The binder, a nanobody, covers a patch of a YolD-like family protein where a helix lies beside nonpolar side chains and a loop carrying proline, tyrosine and lysine.

Target: MLKDRGTKKWQGFFLTEHVSMLKKMDIEDRKVRKPVLDEQQKLEINDLLVLSLQDGEPIQITLWLDGFIEEIGPFTITKIAPYKRRLYGLYKGGNHSFSFDSLIGAKRI

Starting binder: EVQLLESGGGLVQPGGSLRLSCAASGFSISKYYMSWVRQAPGKGPEWVSAIEGEGGDTDYADSVKGRFTISRDNSKNTLYLQMNSLRAEDTAVYYCAKYDEGIIFEDQYRGQGTLVTVSS

Backbone model:
Amino acid sequence: MLKDRGTKKWQGFFLTEHVSMLKKMDIEDRKVRKPVLDEQQKLEINDLLVLSLQDGEPIQITLWLDGFIEEIGPFTITKIAPYKRRLYGLYKGGNHSFSFDSLIGAKRI
Amino acid sequence: EVQLLESGGGLVQPGGSLRLSCAASGFSISKYYMSWVRQAPGKGPEWVSAIEGEGGDTDYADSVKGRFTISRDNSKNTLYLQMNSLRAEDTAVYYCAKYDEGIIFEDQYRGQGTLVTVSS
């Protein structure tokens, strides 16, 4: 079952006129609130992002995107632009970027 | 100990120029994203310009593009902001900011700021 990944396929969320109301209602029923991270979780995420940026270590990241949680990996951080609040990296041979505000988890693979 | 000391602010007429300096200590500015952020009285902070640590690429807010130039002198560990064609809306306290690559969830390090007043 295909799901839009938020960063690469956002235009895929533009619904065509033939998408039924029942499908829209099912999507809304499955949305979750954005998780709130405690300070330990934040530190662990920061450490893994820095490790990936510095050493090229692939990691699994967890994003909250428009009410859905997505786990993406192996992902390698290539740039962190804190003044724009975005991170950049490689996933499946393609370049991707995500907002800091979407990032809710990271772990080693 | 990371420290950032901004200077060079003052009173200037519209159309004038100022050059701000940020003397950094406790780290090498060539290795970090550095930026200028300003805060006008009664308003929230606004990002102005940034410079990439390793590559030296620069970026500007649309409101200052073409008028302001960020630069640095790595041998003096000092960041600069050349401000030309100043306008009244540029009146603000200007802060130098340092961004650690792993600080996603925390505020940046900022100095005490330097006041720029653009007024007739």

All structures here are modelled, so every effect on binding is a prediction, not a measurement. Each trial mutates the working design, meaning the best binder so far. Numbering is sequential along each chain and follows no antibody scheme.

## Trial 1: positions 59 and 104

Q: Binder Asp59, in CDR2, forms a salt bridge with target Lys84. Ile104, in CDR3, touches target Leu49 and Phe100, and its backbone hydrogen-bonds to target Asn46. Is serine in place of Asp59, with valine in place of Ile104, bad news for binding?

A: Yes, predicted binding suffers, and no reliable pose emerges. Either the lost charge or the shorter side chain could be responsible.

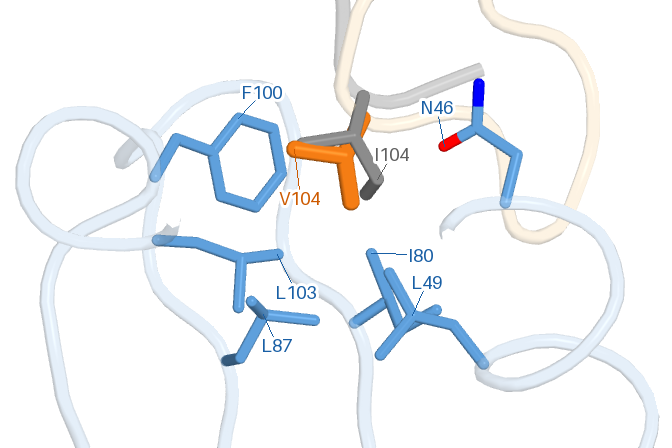
Valine (orange) in place of Ile104 (gray), with target Asn46, Leu49 and Phe100 among the residues in blue. Throughout, dashed lines are the polar contacts of just the one model drawn; a bond that most other predictions lack is treated as absent in the text.

## Trial 2: position 101

Q: Glu101, in CDR3, rests against target Leu53. What does phenylalanine in place of Glu101 do to affinity?

A: It has no discernible effect on predicted affinity and is not kept. The ring touches target Val50 and Leu53, but binder Ile104 loses its hydrogen bond to target Asn46, so gain and loss may cancel.

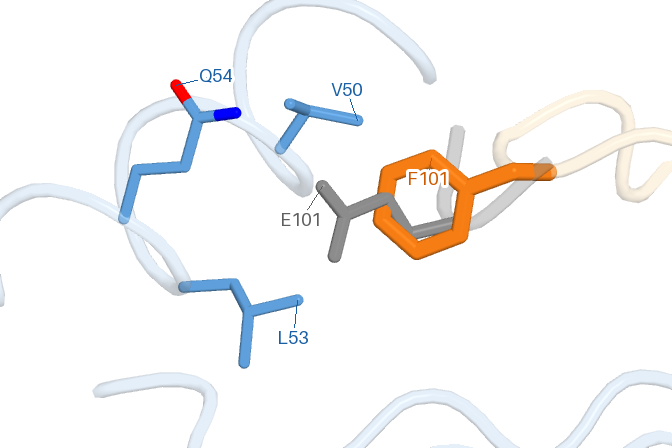
Phenylalanine in place of Glu101, with target Val50, Leu53 and Gln54.

## Trial 3: position 105

Q: Phe105, in CDR3, contacts target Leu37, Lys42, Ile45 and Asn46. With methionine in place of Phe105, does the nanobody bind more or less avidly?

A: Apparently neither; predicted binding looks unchanged, and the starting design stays. The pose is uncertain, but the tie suggests the ring is dispensable.

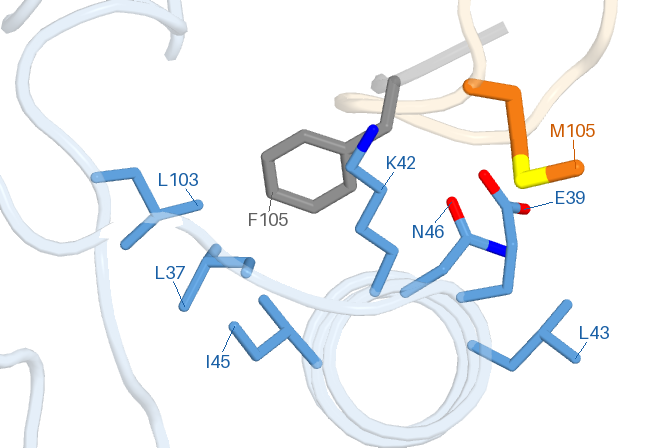
Methionine in place of Phe105, with target Leu37, Lys42, Ile45 and Asn46.

## Trial 4: position 59

Q: Binder Asp59 pairs with target Lys84. Which binds more strongly, the variant with glycine in place of Asp59 or the working design?

A: The working design is predicted to bind more strongly. The variant cannot be placed reliably, but this single mutation suggests the salt bridge matters.

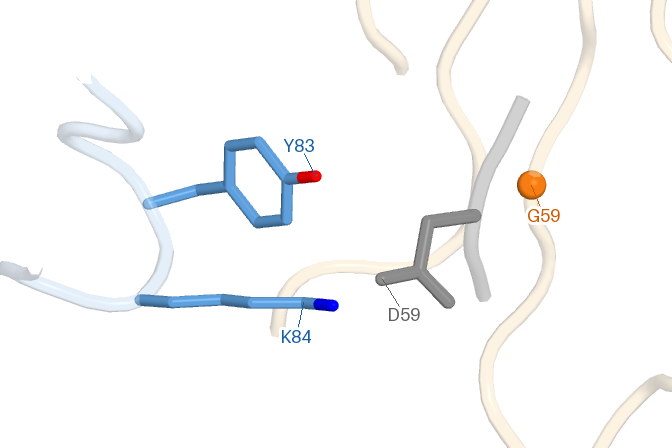
Glycine in place of Asp59, with target Tyr83 and Lys84.

## Trial 5: position 102

Q: Gly102, in CDR3, makes a backbone hydrogen bond to target Asn46. Would a variant with valine in place of Gly102 bind less well than the working design?

A: No, it is predicted to bind better and becomes the working design. Valine lies against target Leu43 and Asn46, and binder Ile103 takes up the backbone bond. Binder Asp59 also gains packing and a hydrogen bond with target Tyr83. Valine probably covers helix surface that glycine leaves bare, and may stiffen the loop.

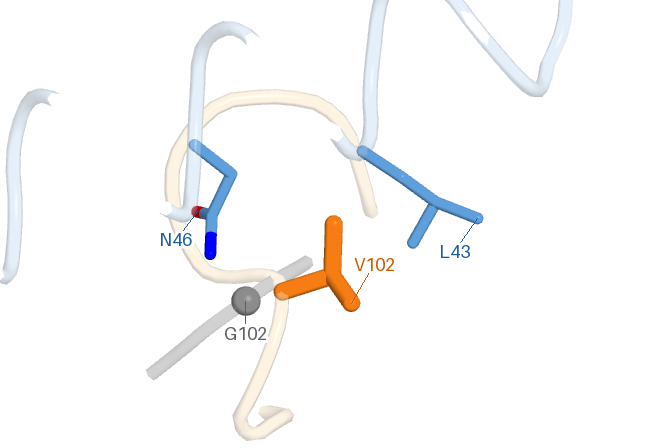
Valine in place of Gly102, with target Leu43 and Asn46 and the old binder laid onto the new pose.

## Trial 6: positions 54 and 104

Q: Glu54, in CDR2, has no lasting target contact. Binder Ile104 now touches target Asn46, Leu49, Ile80, Leu87 and Phe100, keeping its backbone bond. Is tyrosine in place of Glu54, with leucine in place of Ile104, bad news for binding?

A: No, good news: predicted binding rises, and both mutations carry forward. The pose shifts, setting Leu104 against target Lys42, Ile45 and Leu103. Binder Ile103 picks up target Leu49 and Phe100, and binder Glu106 escapes the like charge of target Glu39. Tyr54 makes no lasting contact, so repacking around leucine is the likelier cause, though neither mutation is tested alone.

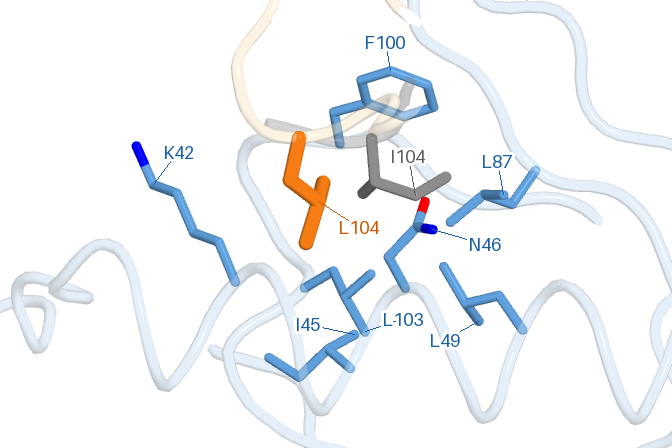
Leucine in place of Ile104, with target Lys42, Ile45, Phe100 and Leu103.

## Trial 7: positions 104 and 106

Q: Binder Leu104 touches target Lys42, Ile45 and Leu103. Glu106, in CDR3, now forms a salt bridge with target Arg85 and touches target Phe100. How do tryptophan in place of Leu104 and phenylalanine in place of Glu106 affect affinity?

A: Predicted affinity decreases sharply, leaving no dependable pose. Two large rings may crowd the site, and phenylalanine cannot form the salt bridge.

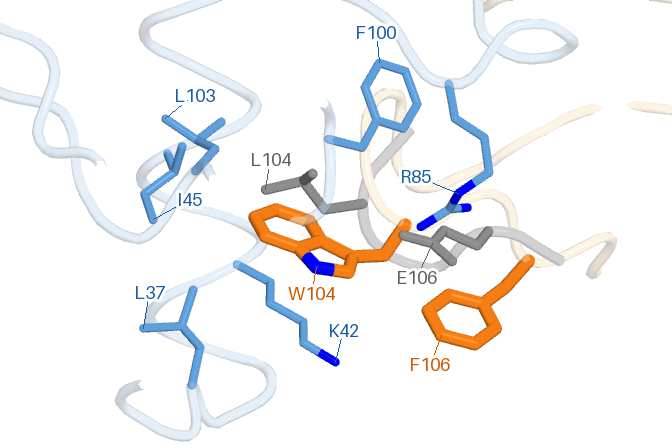
Tryptophan in place of Leu104 and phenylalanine in place of Glu106, with target Ile45, Arg85 and Phe100.

## Trial 8: position 99

Q: Tyr99, in CDR3, leans on target Pro82 and Tyr83. With histidine in place of Tyr99, does the nanobody bind more or less avidly?

A: Less avidly, the prediction suggests. Histidine touches the same two residues, so the contacts do not explain the loss. Its smaller, more polar ring may cover them less well.

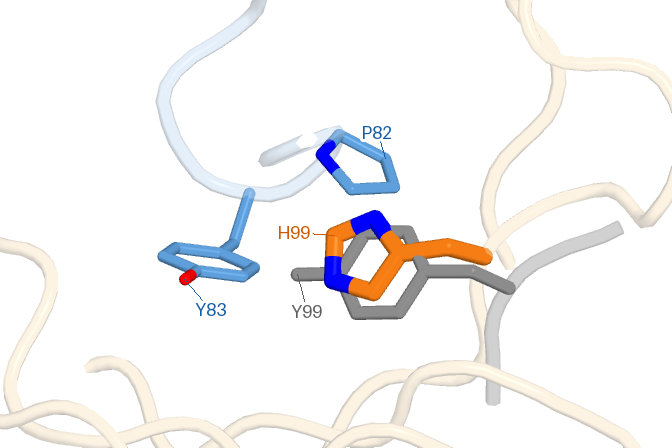
Histidine in place of Tyr99, with target Pro82 and Tyr83.

## Trial 9: positions 33 and 101

Q: Tyr33, in CDR1, touches target Pro82 and hydrogen-bonds to the backbone of target Ile80. Binder Glu101 grazes target Asn46. How does methionine in place of Tyr33, with alanine in place of Glu101, rank against the working design?

A: The working design is predicted to bind far more strongly. Met33 touches target Pro82 and Tyr83 but lacks tyrosine's hydrogen bond, a plausible cost. Ala101 gains a backbone bond to target Asn46, while binder Ile103 loses target Leu49.

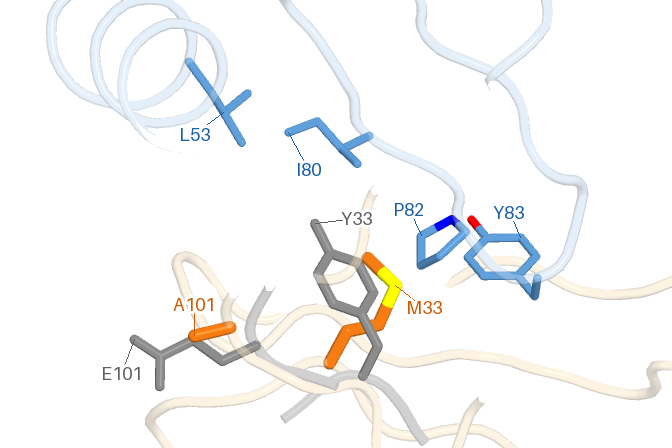
Methionine in place of Tyr33 and alanine in place of Glu101, with target Leu53, Ile80, Pro82 and Tyr83.

## Trial 10: positions 33 and 59

Q: Binder Tyr33 contacts target Ile80 and Pro82. Binder Asp59 now pairs with target Lys79 and Lys84 and hydrogen-bonds to target Tyr83. Would arginine in place of Tyr33, with serine in place of Asp59, weaken binding?

A: Yes, predicted binding is much weaker, with no trustworthy pose. Adding a positive charge and removing a negative one probably suits this lysine-bearing surface poorly.

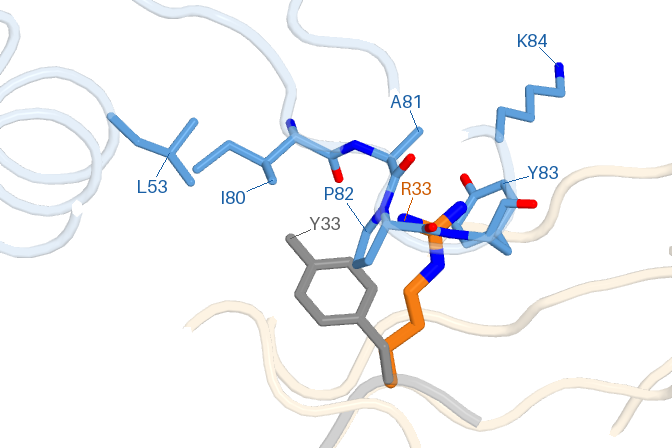
Arginine in place of Tyr33, laid onto the earlier design's pose, with target Ile80, Pro82 and Lys84.

## Trial 11: position 103

Q: Binder Ile103, in CDR3, touches target Leu49, Ile80 and Phe100, and its backbone hydrogen-bonds to target Asn46. Is proline in place of Ile103 bad news for binding?

A: Yes, predicted binding suffers badly. Proline touches target Asn46, Ile80 and Phe100 but loses Leu49 and the hydrogen bond. It has no backbone NH and restricts the loop's shape, either of which could explain this.

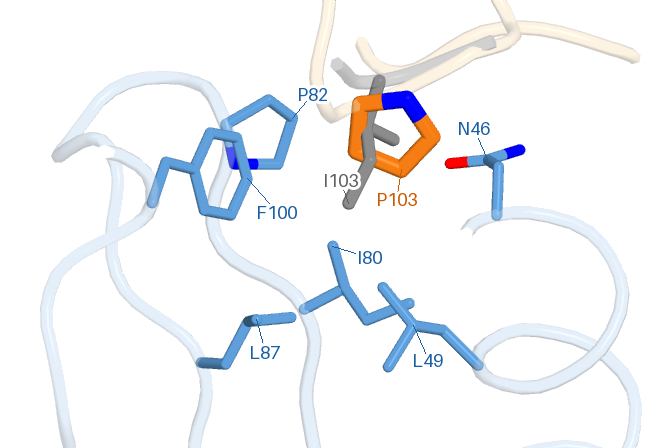
Proline in place of Ile103, with target Asn46, Leu49, Ile80 and Phe100.

## Trial 12: positions 103 and 105

Q: Binder Ile103 contacts target Asn46, Leu49, Ile80 and Phe100, while binder Phe105 now lies on target Glu39, Lys42 and Leu43. What do tyrosine in place of Ile103 and asparagine in place of Phe105 do to affinity?

A: Predicted affinity increases, and both join the working design. Tyr103 keeps the backbone bond to target Asn46 and touches target Ile80, Pro82 and Phe100, whereas Asn105 only brushes target Lys42 and Arg85. Binder Glu101 gains a backbone bond to target Asn46, and binder Val102 trades target Leu43 for Lys42. Aromatic rings often pack well against proline, which may help, but the credit belongs to the pair.

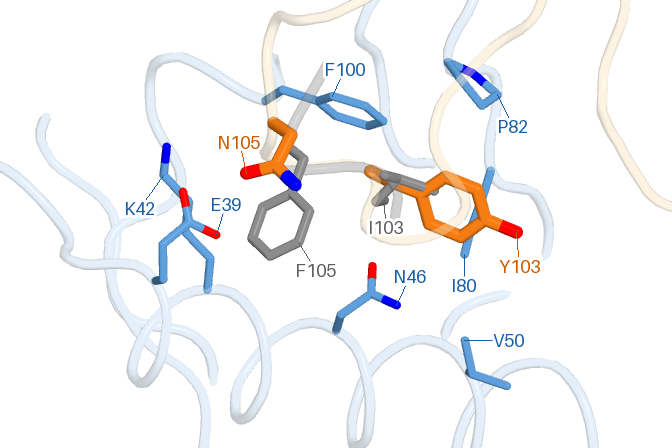
Tyrosine in place of Ile103 and asparagine in place of Phe105, with target Lys42, Asn46, Pro82 and Phe100.

## Trial 13: positions 99 and 101

Q: Binder Tyr99 touches target Pro82 and Tyr83, and binder Glu101 bonds through its backbone to target Asn46. With leucine in place of both Tyr99 and Glu101, does the nanobody bind more or less avidly?

A: Far less avidly, by prediction, and the pose is unresolved. Losing the tyrosine ring may hurt, consistent with trial 8, though Leu101 could contribute.

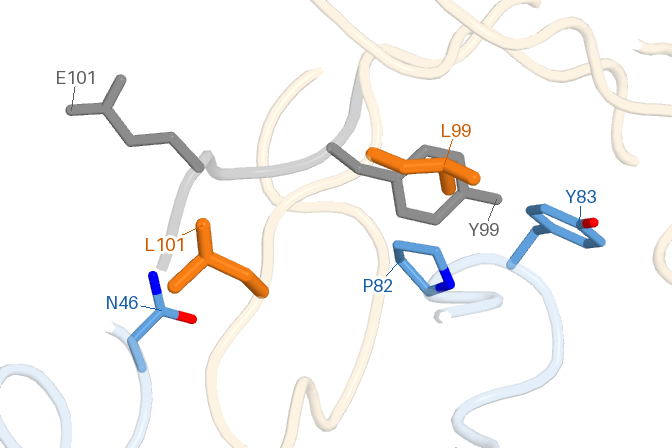
Leucine in place of both Tyr99 and Glu101, laid onto the earlier design's pose, with target Asn46, Pro82 and Tyr83.

## Trial 14: positions 103 and 104

Q: Binder Tyr103 contacts target Asn46, Ile80, Pro82 and Phe100; binder Leu104 contacts target Lys42, Ile45, Phe100 and Leu103. How does phenylalanine in place of Tyr103, with tyrosine in place of Leu104, rank against the working design?

A: The working design is predicted to be far stronger. The variant finds no convincing pose. A ring may fit poorly at 104, but the hydroxyl lost at 103 could also matter.

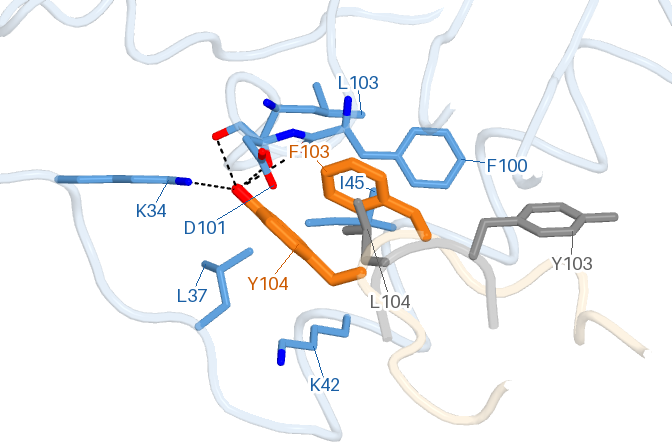
Phenylalanine in place of Tyr103 and tyrosine in place of Leu104, with target Lys42, Ile45, Phe100 and Leu103.

## Trial 15: positions 102 and 105

Q: Binder Val102 rests on target Lys42 and Asn46, and binder Asn105 skims target Lys42 and Arg85. Would a variant with tyrosine in place of both Val102 and Asn105 bind less well?

A: Yes, much less well, as computed. Tyr102 touches target Leu43 and Asn46, and Tyr105 hydrogen-bonds to target Glu39 while touching Lys42 and Leu43. Binder Asp59, however, loses its salt bridge with target Lys79. The rings may displace the binder, though the contacts hardly explain so large a drop.

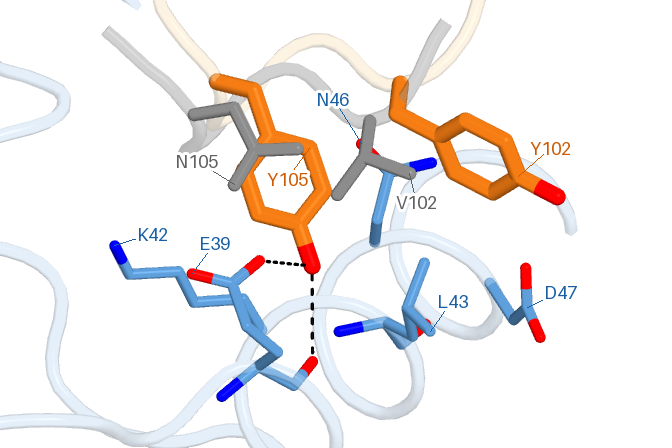
Tyrosine in place of both Val102 and Asn105, with target Glu39, Lys42, Leu43 and Asn46.

## Trial 16: position 104

Q: Binder Leu104 sits among target Lys42, Ile45, Phe100 and Leu103. Is tryptophan in place of Leu104, on its own, bad news for binding?

A: Yes, predicted binding suffers greatly. Tryptophan keeps those neighbours and adds target Leu37, while binder Val102 loses target Lys42. The site probably accommodates leucine better than a bulky ring, which also fits trials 7 and 14.

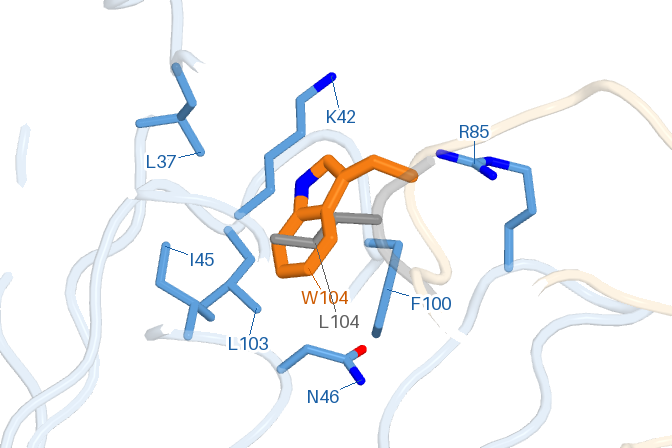
Tryptophan in place of Leu104, with target Leu37, Lys42, Ile45 and Phe100.

## Trial 17: positions 33 and 59

Q: Binder Tyr33 contacts target Ile80, Pro82 and Tyr83; binder Asp59 engages target Lys79, Tyr83 and Lys84. How do arginine in place of Tyr33 and asparagine in place of Asp59 affect affinity?

A: Predicted affinity decreases steeply, without a credible pose. Asparagine has aspartate's shape but no charge, so electrostatics may again be involved, although its effect cannot be separated from arginine's.

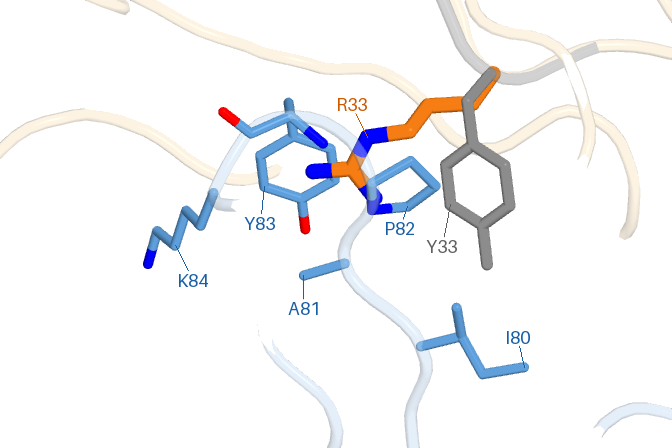
Arginine in place of Tyr33, laid onto the earlier design's pose, with target Ile80, Tyr83 and Lys84.

## Trial 18: position 102

Q: Binder Val102 touches target Lys42 and Asn46. With glutamine in place of Val102, does the nanobody bind more or less avidly?

A: Less avidly, the prediction indicates. Glutamine keeps both contacts and hydrogen-bonds to the backbone of target Lys42, but binder Leu104 loses target Phe100. Compact valine may seat the loop better than a long, flexible side chain.

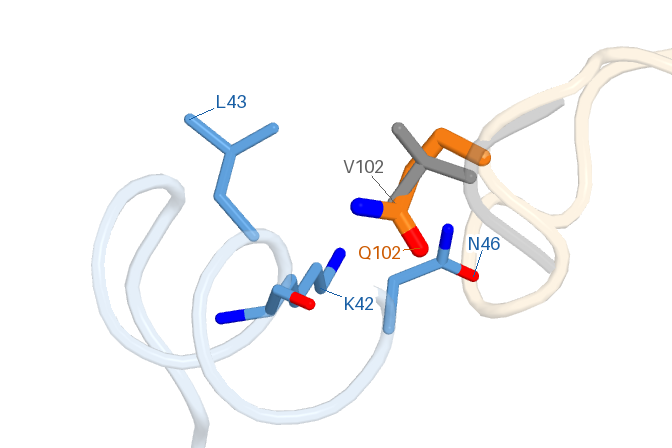
Glutamine in place of Val102, with target Lys42, Leu43 and Asn46.

## Trial 19: positions 101 and 102

Q: Binder Glu101 bonds through its backbone to target Asn46, and binder Val102 touches target Lys42 and Asn46. How does tryptophan in place of Glu101, with glutamine in place of Val102, rank against the working design?

A: The working design is predicted to bind far more strongly, and the variant's placement is uncertain. Glutamine alone costs less, so tryptophan probably adds a penalty, perhaps through bulk.

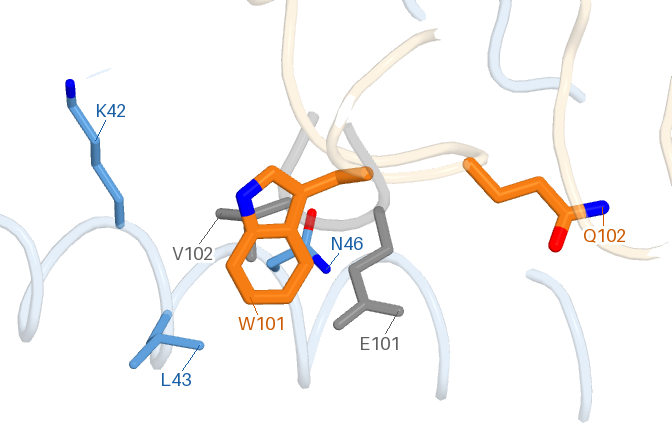
Tryptophan in place of Glu101 and glutamine in place of Val102, laid onto the earlier design's pose, with target Lys42, Leu43 and Asn46.

## What the predictions favor

The best design comes from trial 12 and carries Tyr54, Val102, Tyr103, Leu104 and Asn105. It is predicted to bind far better than the start, with moderate confidence in its modelled interface.

Final binder: EVQLLESGGGLVQPGGSLRLSCAASGFSISKYYMSWVRQAPGKGPEWVSAIEGYGGDTDYADSVKGRFTISRDNSKNTLYLQMNSLRAEDTAVYYCAKYDEVYLNEDQYRGQGTLVTVSS

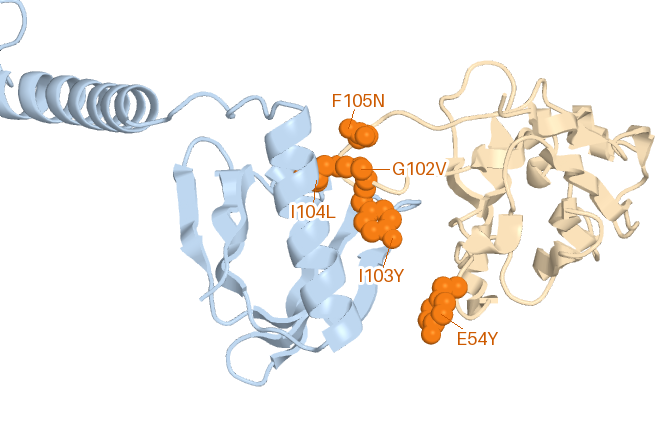
The final complex, with the target pale blue, the binder pale orange and side chains that differ from the start as orange spheres.

Around the target's Pro82 and Tyr83, the predictions favor tyrosines at binder positions 33 and 99, alongside the untested framework residues Trp47 and Ala50. They also favor a negative charge at binder position 59, facing target Lys79 and Lys84.

Along the helix, they favor CDR3 backbone hydrogen bonds to target Asn46, compact valine at binder position 102, and leucine at 104 against target Ile45, Phe100 and Leu103. Tyrosine at binder position 103, reaching target Ile80, Pro82 and Phe100, does well together with small, polar asparagine at 105.

They disfavor removing the binder's charge at 59, proline at 103, long side chains at 102 and bulky rings at 104. On this surface, extra contacts do not ensure better predicted binding, especially when existing ones are lost.